User: The target is an SCP2 sterol-binding domain-containing protein from Bacillus: MKELLEQFASAVLREKHLRPILPSTPIYVCFQLDYELVFIKISTDGCEIFAKSQGRTDVWIKGDCETLQFIITGKERIRKLESENRIRLTGKLKDILLAEALFYLSEKRLSA

The starting design is a 90-residue minibinder: MSEEEEEEELFRLLKQAKDAVDEVLDEAEDYDSSSADADEASALLEFVVRLAIYIMNPHTPYSQKLKIMKRNTRSFGRFLPRFRRRLRRR

Predicted starting complex, target first:
């Protein structure tokens, strides 16, 4: 899970054209697999990955390993998986939709 | 105009589109995954991300990128006020 998030973070860093749409106030996304947590901070400075909470979590996503990998690698939309009851999802609409768009669309250019 | 100035202008227009969407979504209530409004908000954000990916293409001339960015900024200006009113009434 952490390795896939590092690949996503590298892709975001390479895409200078994403800089204008990254949030100036960082958002923190937590991926939870059972009792394991991984956090990614997303901001105009890029992405940073943590094993521990940094005191703020804007989006919380709990699911099984395969489902979380689908999200991180951009194979499925977060809201689609939530509608199928494959994940639990908490957060403000804006933060959820931004995370979804970034994960879903950022990885598409890697597979083209 | 230099290539650096052209790129800065495209980034400025992209940020303007994103800020307009953000302003509307900052007024939205908590997430409701079954909402048609959530689907439309998703489409708006994804469209902004697709614009960013589009202007990244080195084979598309700047004049074409600029035309597309200006056209979409005008469309956001007409669409977002109606969308915002729907969110407030929900």
């Amino acid at each position: 899970m952490k390795e896939l998030l590092e690949q996503f973070a590298s892709a975001v860093l390479r895409e200078k054209h994403l800089r204008p749409i990254l949030p100036s106030t960082p958002i923190y996304v937590c991926f939870q697999l059972d009792y394991e947590l991984v956090f990614i901070k997303i901001s105009t400075d890029g992405c940073e990955i943590f094993a521990k909470s940094q005191g703020r979590t804007d989006v919380w996503i709990k699911g099984d390993c395969e489902t979380l990998q689908f999200i991180i690698t951009g194979k499925e939309r977060i809201r689609k998986l939530e509608s199928e009851n494959r994940i639990r999802l908490t957060g403000k609409l804006k933060d959820i939709l931004l995370a979804e768009a970034l994960f879903y669309l950022s990885e598409k250019r890697l597979s083209a | 105009m230099s290539e650096e100035e052209e790129e800065e202008e495209l980034f400025r227009l992209l940020k303007q589109a994103k800020d307009a969407v953000d302003e509307v979504l900052d007024e939205a209530e908590d997430y409701d995954s079954s909402s048609a409004d959530a689907d439309e908000a998703s489409a708006l954000l994804e469209f902004v991300v697709r614009l960013a990916i589009y202007i990244m293409n080195p084979h598309t001339p700047y004049s074409q990128k600029l035309k597309i960015m200006k056209r979409n900024t005008r469309s956001f200006g007409r669409f977002l006020p109606r969308f915002r009113r729907r969110l407030r009434r929900r």

Where do they meet?

Expert: The binder's first two helices and their connecting loop cover a largely helical site. The target offers nonpolar Pro20, Ile21, Leu93, Leu97 and Leu105 alongside charged Lys16, Arg77, Arg79, Glu82 and Lys94. All structures and outcomes here are predictions, with no measured affinities behind them.

User: What happens with leucine in place of Phe11 and proline in place of Ala41?

Expert: The mutant ranks worse. In helix 1, leucine keeps target His17 and Pro20 but loses Lys16. Proline, like alanine, only grazes target Leu97 and may strain helix 2.

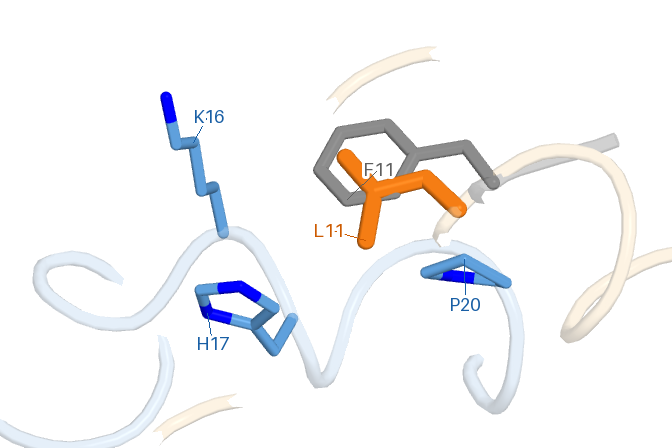
Leucine (orange) in place of Phe11 (gray), with target Lys16, His17 and Pro20 (blue). Dashes in these pictures mark polar contacts in a single prediction; the text goes by what most predictions agree on, which may be fewer bonds.

User: Phenylalanine in place of Ala38 and glutamine in place of Asp39?

Expert: These are predicted to be deleterious. The ring, in helix 2, rests against target Arg79, Leu93 and Leu97, which alanine hardly reaches. Neutral glutamine, however, gives up the salt bridge to Arg79, perhaps outweighing that gain.

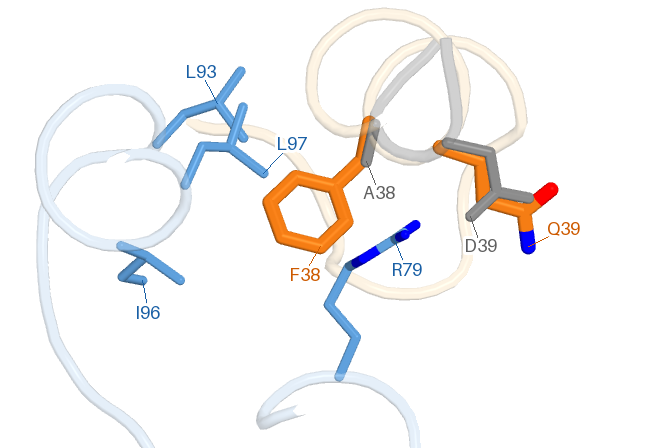
Phenylalanine in place of Ala38 and glutamine in place of Asp39, near target Arg79, Leu93 and Leu97.

User: Tyrosine in place of Phe11 and valine in place of Leu14?

Expert: It ranks about the same, so the starting design remains the baseline. Tyrosine keeps target Pro20 and trades Lys16 and His17 for Arg19, while the shorter valine loses target Ile21.

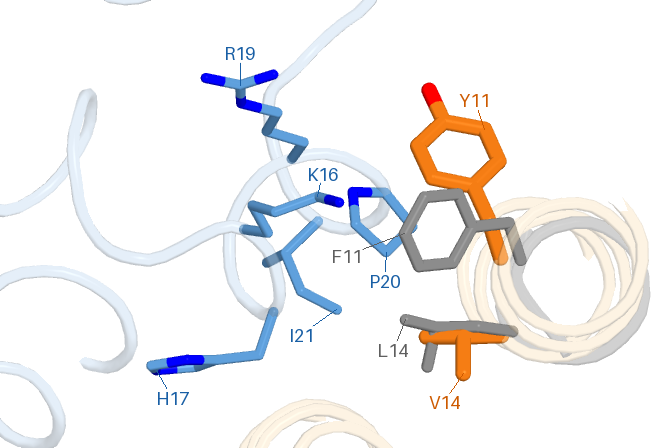
Tyrosine in place of Phe11 and valine in place of Leu14, near target Arg19, Pro20 and Ile21.

User: Histidine in place of Ser42 and tyrosine in place of Val48?

Expert: This ranks far worse. Ser42 hydrogen-bonds to target Glu100, and Val48 skims target Ile21. Larger rings might crowd the interface, but the mutant cannot be placed reliably, so its contacts are unknown.

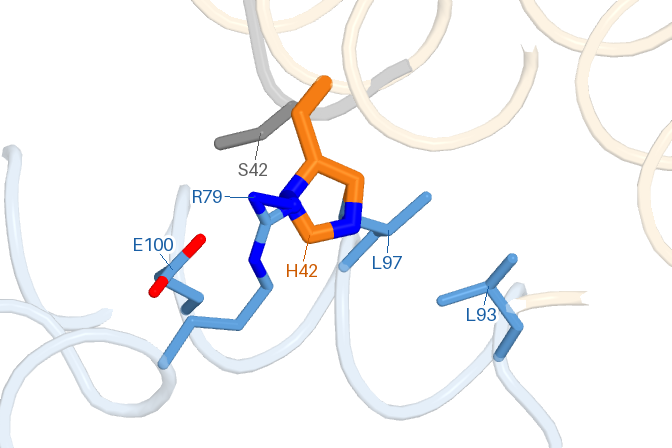
Histidine in place of Ser42, with target Arg79, Leu97 and Glu100.

User: Tyrosine in place of Phe11 and methionine in place of Leu45?

Expert: The mutant is predicted to bind more tightly and becomes the baseline. Tyrosine keeps phenylalanine's partners, while methionine, in helix 2, reaches target Ala101 as well as Leu97. Its flexible, nonpolar chain may fit this patch better, though neither replacement is tested alone.

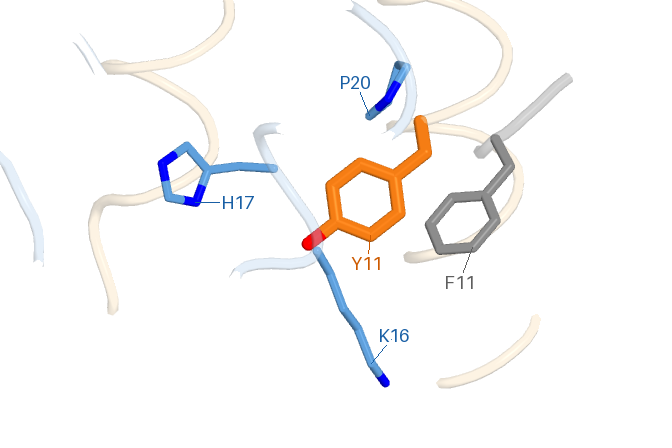
Tyrosine in place of Phe11, beside target Lys16, His17 and Pro20.

User: Methionine in place of both Lys15 and Ile53?

Expert: That ranks worse. Position 15 still meets target Pro20, and position 53 adds target His17 and Arg109 to Leu105. Other contacts shift both ways, leaving no clear explanation.

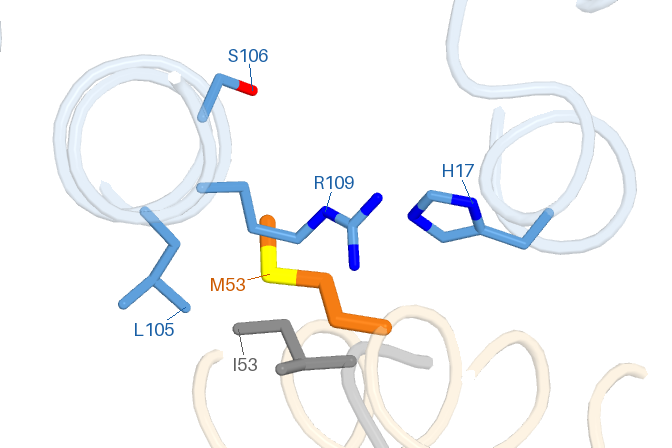
Methionine in place of Ile53, the old binder overlaid on the new pose, near target His17, Leu105 and Arg109.

User: Methionine in place of Leu14 and tyrosine in place of Glu29?

Expert: Weaker binding is predicted. Methionine retains target Pro20 and Ile21, and loop position 29, previously peripheral, gains a backbone hydrogen bond with target Leu93. The contacts do not explain the decline.

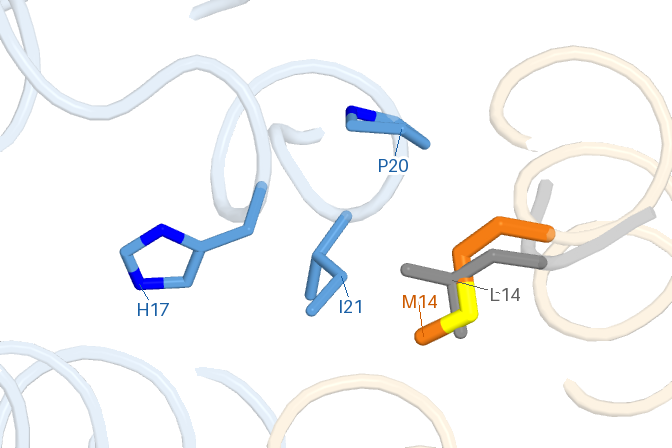
Methionine in place of Leu14, beside target Pro20 and Ile21.

User: Asparagine in place of Asp39 and valine in place of Ser42?

Expert: The pair is predicted to be deleterious. In the baseline, target Arg79 takes a salt bridge from Asp39 and a hydrogen bond from Ser42. Both vanish, and valine's contact with target Arg79 and Leu97 apparently cannot compensate.

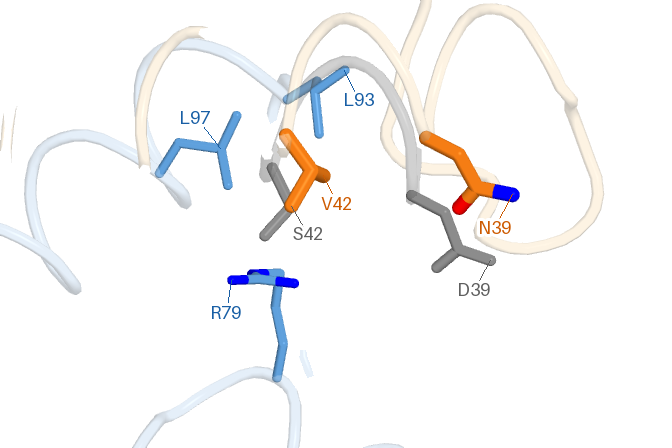
Valine in place of Ser42 and asparagine in place of Asp39, near target Arg79 and Leu97.

User: Lysine in place of Tyr31 and alanine in place of Leu44?

Expert: It ranks worse. The loop tyrosine lies against target Leu89, Leu93 and Ile96 and hydrogen-bonds to Arg79, Glu82 and Gly91. Lysine pairs with Glu82 and bonds to Leu89's backbone, but probably cannot replace the ring's broad surface. Position 44 has no lasting contact either way.

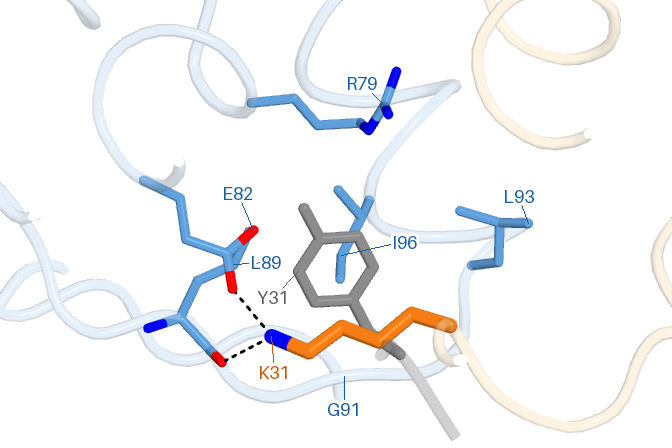
Lysine in place of Tyr31, among target Glu82, Leu89, Leu93 and Ile96.

User: Leucine in place of Tyr11 and serine in place of Lys18?

Expert: These are predicted to be neutral, and the baseline stands. Leucine keeps target Lys16, His17 and Pro20, and serine still meets target Ile21. A ring at position 11 seems dispensable here.

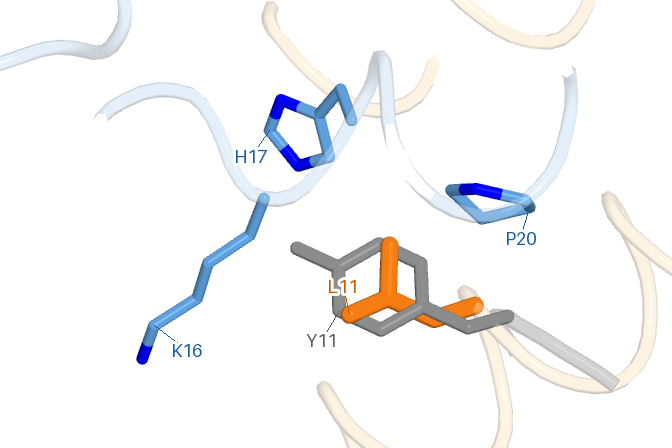
Leucine in place of Tyr11, beside target Lys16, His17 and Pro20.

User: Glutamate in place of Asp39 and leucine in place of Ala52?

Expert: The mutant is predicted to bind more weakly. Leucine, in helix 2, adds target His17, Leu18 and Ile21 to Leu105. Glutamate keeps the charge yet loses the bridge to target Arg79, suggesting that length matters too.

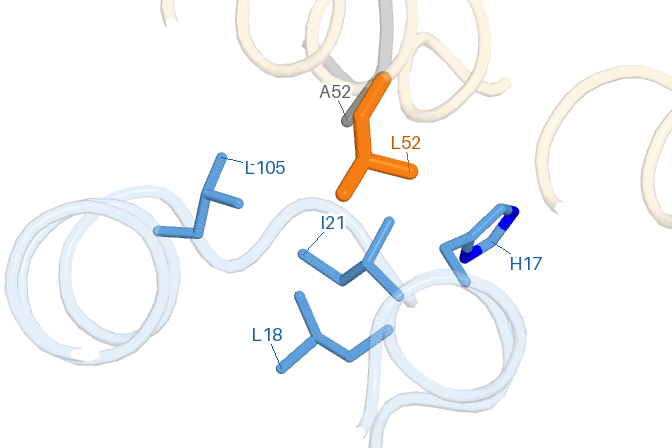
Leucine in place of Ala52, among target His17, Leu18, Ile21 and Leu105.

User: Alanine in place of Ser42 and leucine in place of Tyr54?

Expert: This ranks better, and both replacements join the baseline. Alanine stays against target Arg79 without serine's hydrogen bond, and binder Met45 gains target Leu98. Neither residue at 54 makes a steady contact. Both newcomers favor helices, so they may stabilize helix 2.

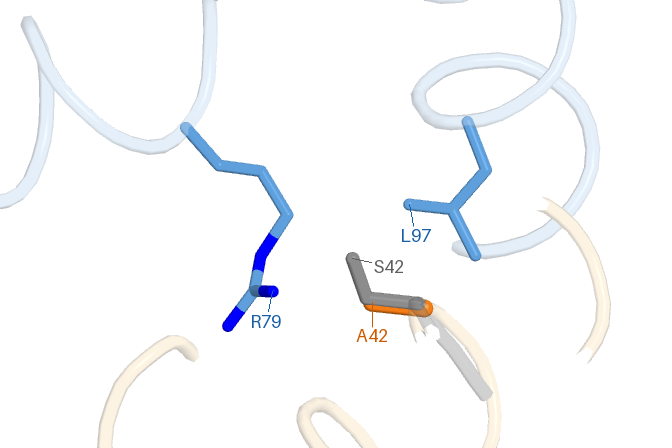
Alanine in place of Ser42, near target Arg79 and Leu97.

User: Aspartate in place of Glu7 and lysine in place of Met45?

Expert: Much weaker binding is predicted. The shorter aspartate loses helix 1's salt bridge to target Lys16. Lysine keeps target Leu97 and Ala101 but loses Leu98, and a charge in that nonpolar patch is probably costly.

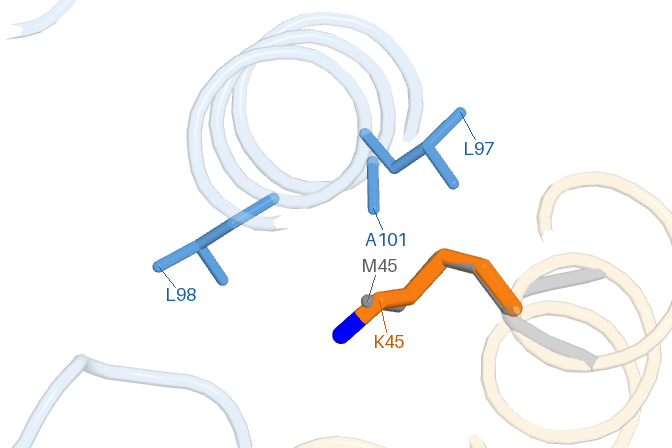
Lysine in place of Met45, beside target Leu97, Leu98 and Ala101.

User: Aspartate in place of Glu29 and threonine in place of Met56?

Expert: It ranks worse. Either acid only brushes target Lys92 and Leu93. Met56, in helix 2, reaches target His17, Lys108, Arg109 and Leu110, whereas threonine merely skims Glu15 and His17, so it may be too short.

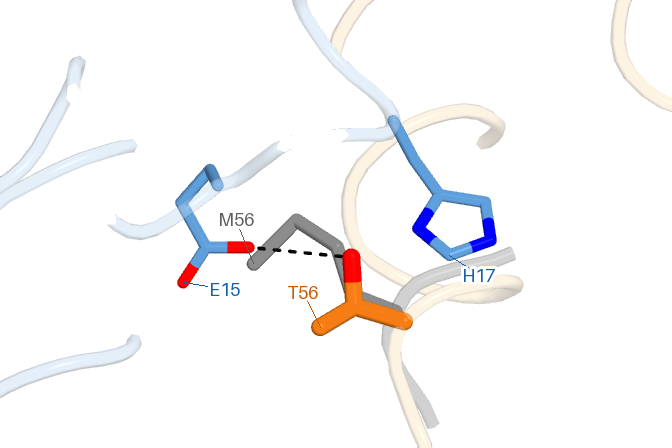
Threonine in place of Met56, the old binder overlaid on the new pose, near target Glu15 and His17.

User: Aspartate in place of Glu29 and arginine in place of Ser75?

Expert: This pair is predicted to be strongly deleterious. Position 29 stays marginal, and position 75, in helix 3, has no steady target partner before or after. Binder Lys15, Ala41 and Ala42 lose contacts while others appear, which leaves so large a drop unexplained.

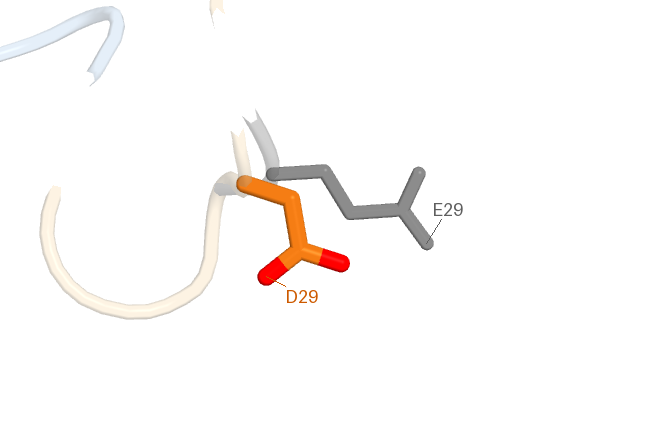
Aspartate in place of Glu29, with no target residue close enough to draw.

User: Valine in place of Ala52 and arginine in place of Pro81?

Expert: The mutant ranks better and becomes the baseline. Valine spans target Ile21 and Leu105, where alanine meets only Leu105. Position 81 forms no regular target contact, but removing proline may steady helix 3. Either replacement could be responsible.

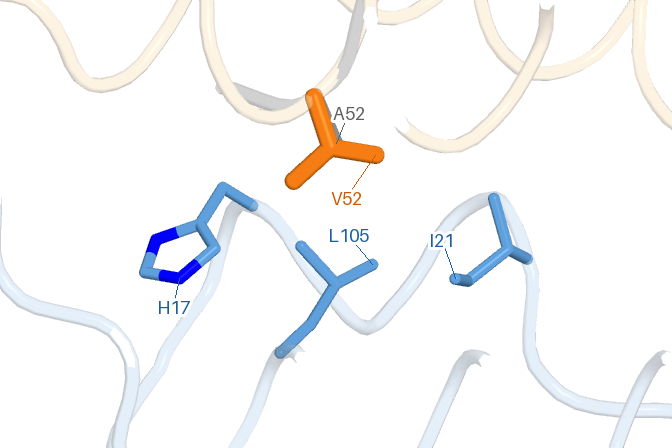
Valine in place of Ala52, near target His17, Ile21 and Leu105.

User: Which design is best overall?

Expert: That last baseline, which ranks far better than the start: MSEEEEEEELYRLLKQAKDAVDEVLDEAEDYDSSSADADEAAALMEFVVRLVILIMNPHTPYSQKLKIMKRNTRSFGRFLRRFRRRLRRR

It carries forward Tyr11, Ala42, Met45, Val52, Leu54 and Arg81.

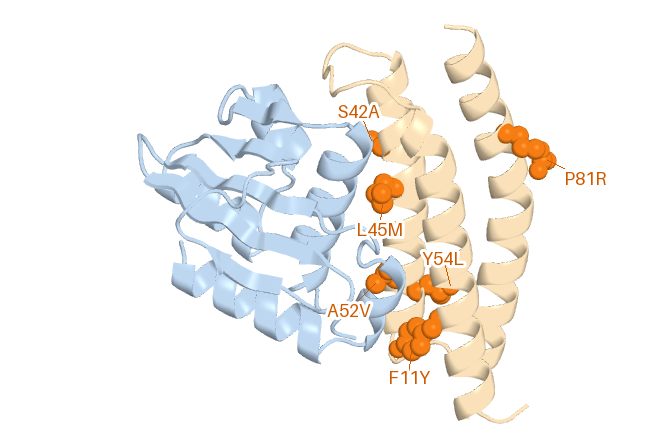
The final complex, target pale blue and binder pale orange, with changed side chains as orange spheres.

User: What does this target want from a binder?

Expert: The predictions favor a nonpolar face on helix 2: methionine at 45 against target Leu97, Leu98 and Ala101, valine at 52 across target Ile21 and Leu105, and a long side chain at 56. Helix 1 covers target Pro20 with Leu14 and either tyrosine or leucine at 11, while the loop favors tyrosine at 31. Around these, binder Glu7, Asp26, Asp39 and Glu46 pair with target Lys16, Lys94, Arg79 and Arg77, respectively.

Because the replacements come in pairs, single-position lessons remain inferences. With that caution, the predictions argue against lysine at 31 or 45, proline at 41, bulky rings at 42 and 48 together, shortening Glu7, Glu29 or Met56, and replacing Asp39, even with another acid.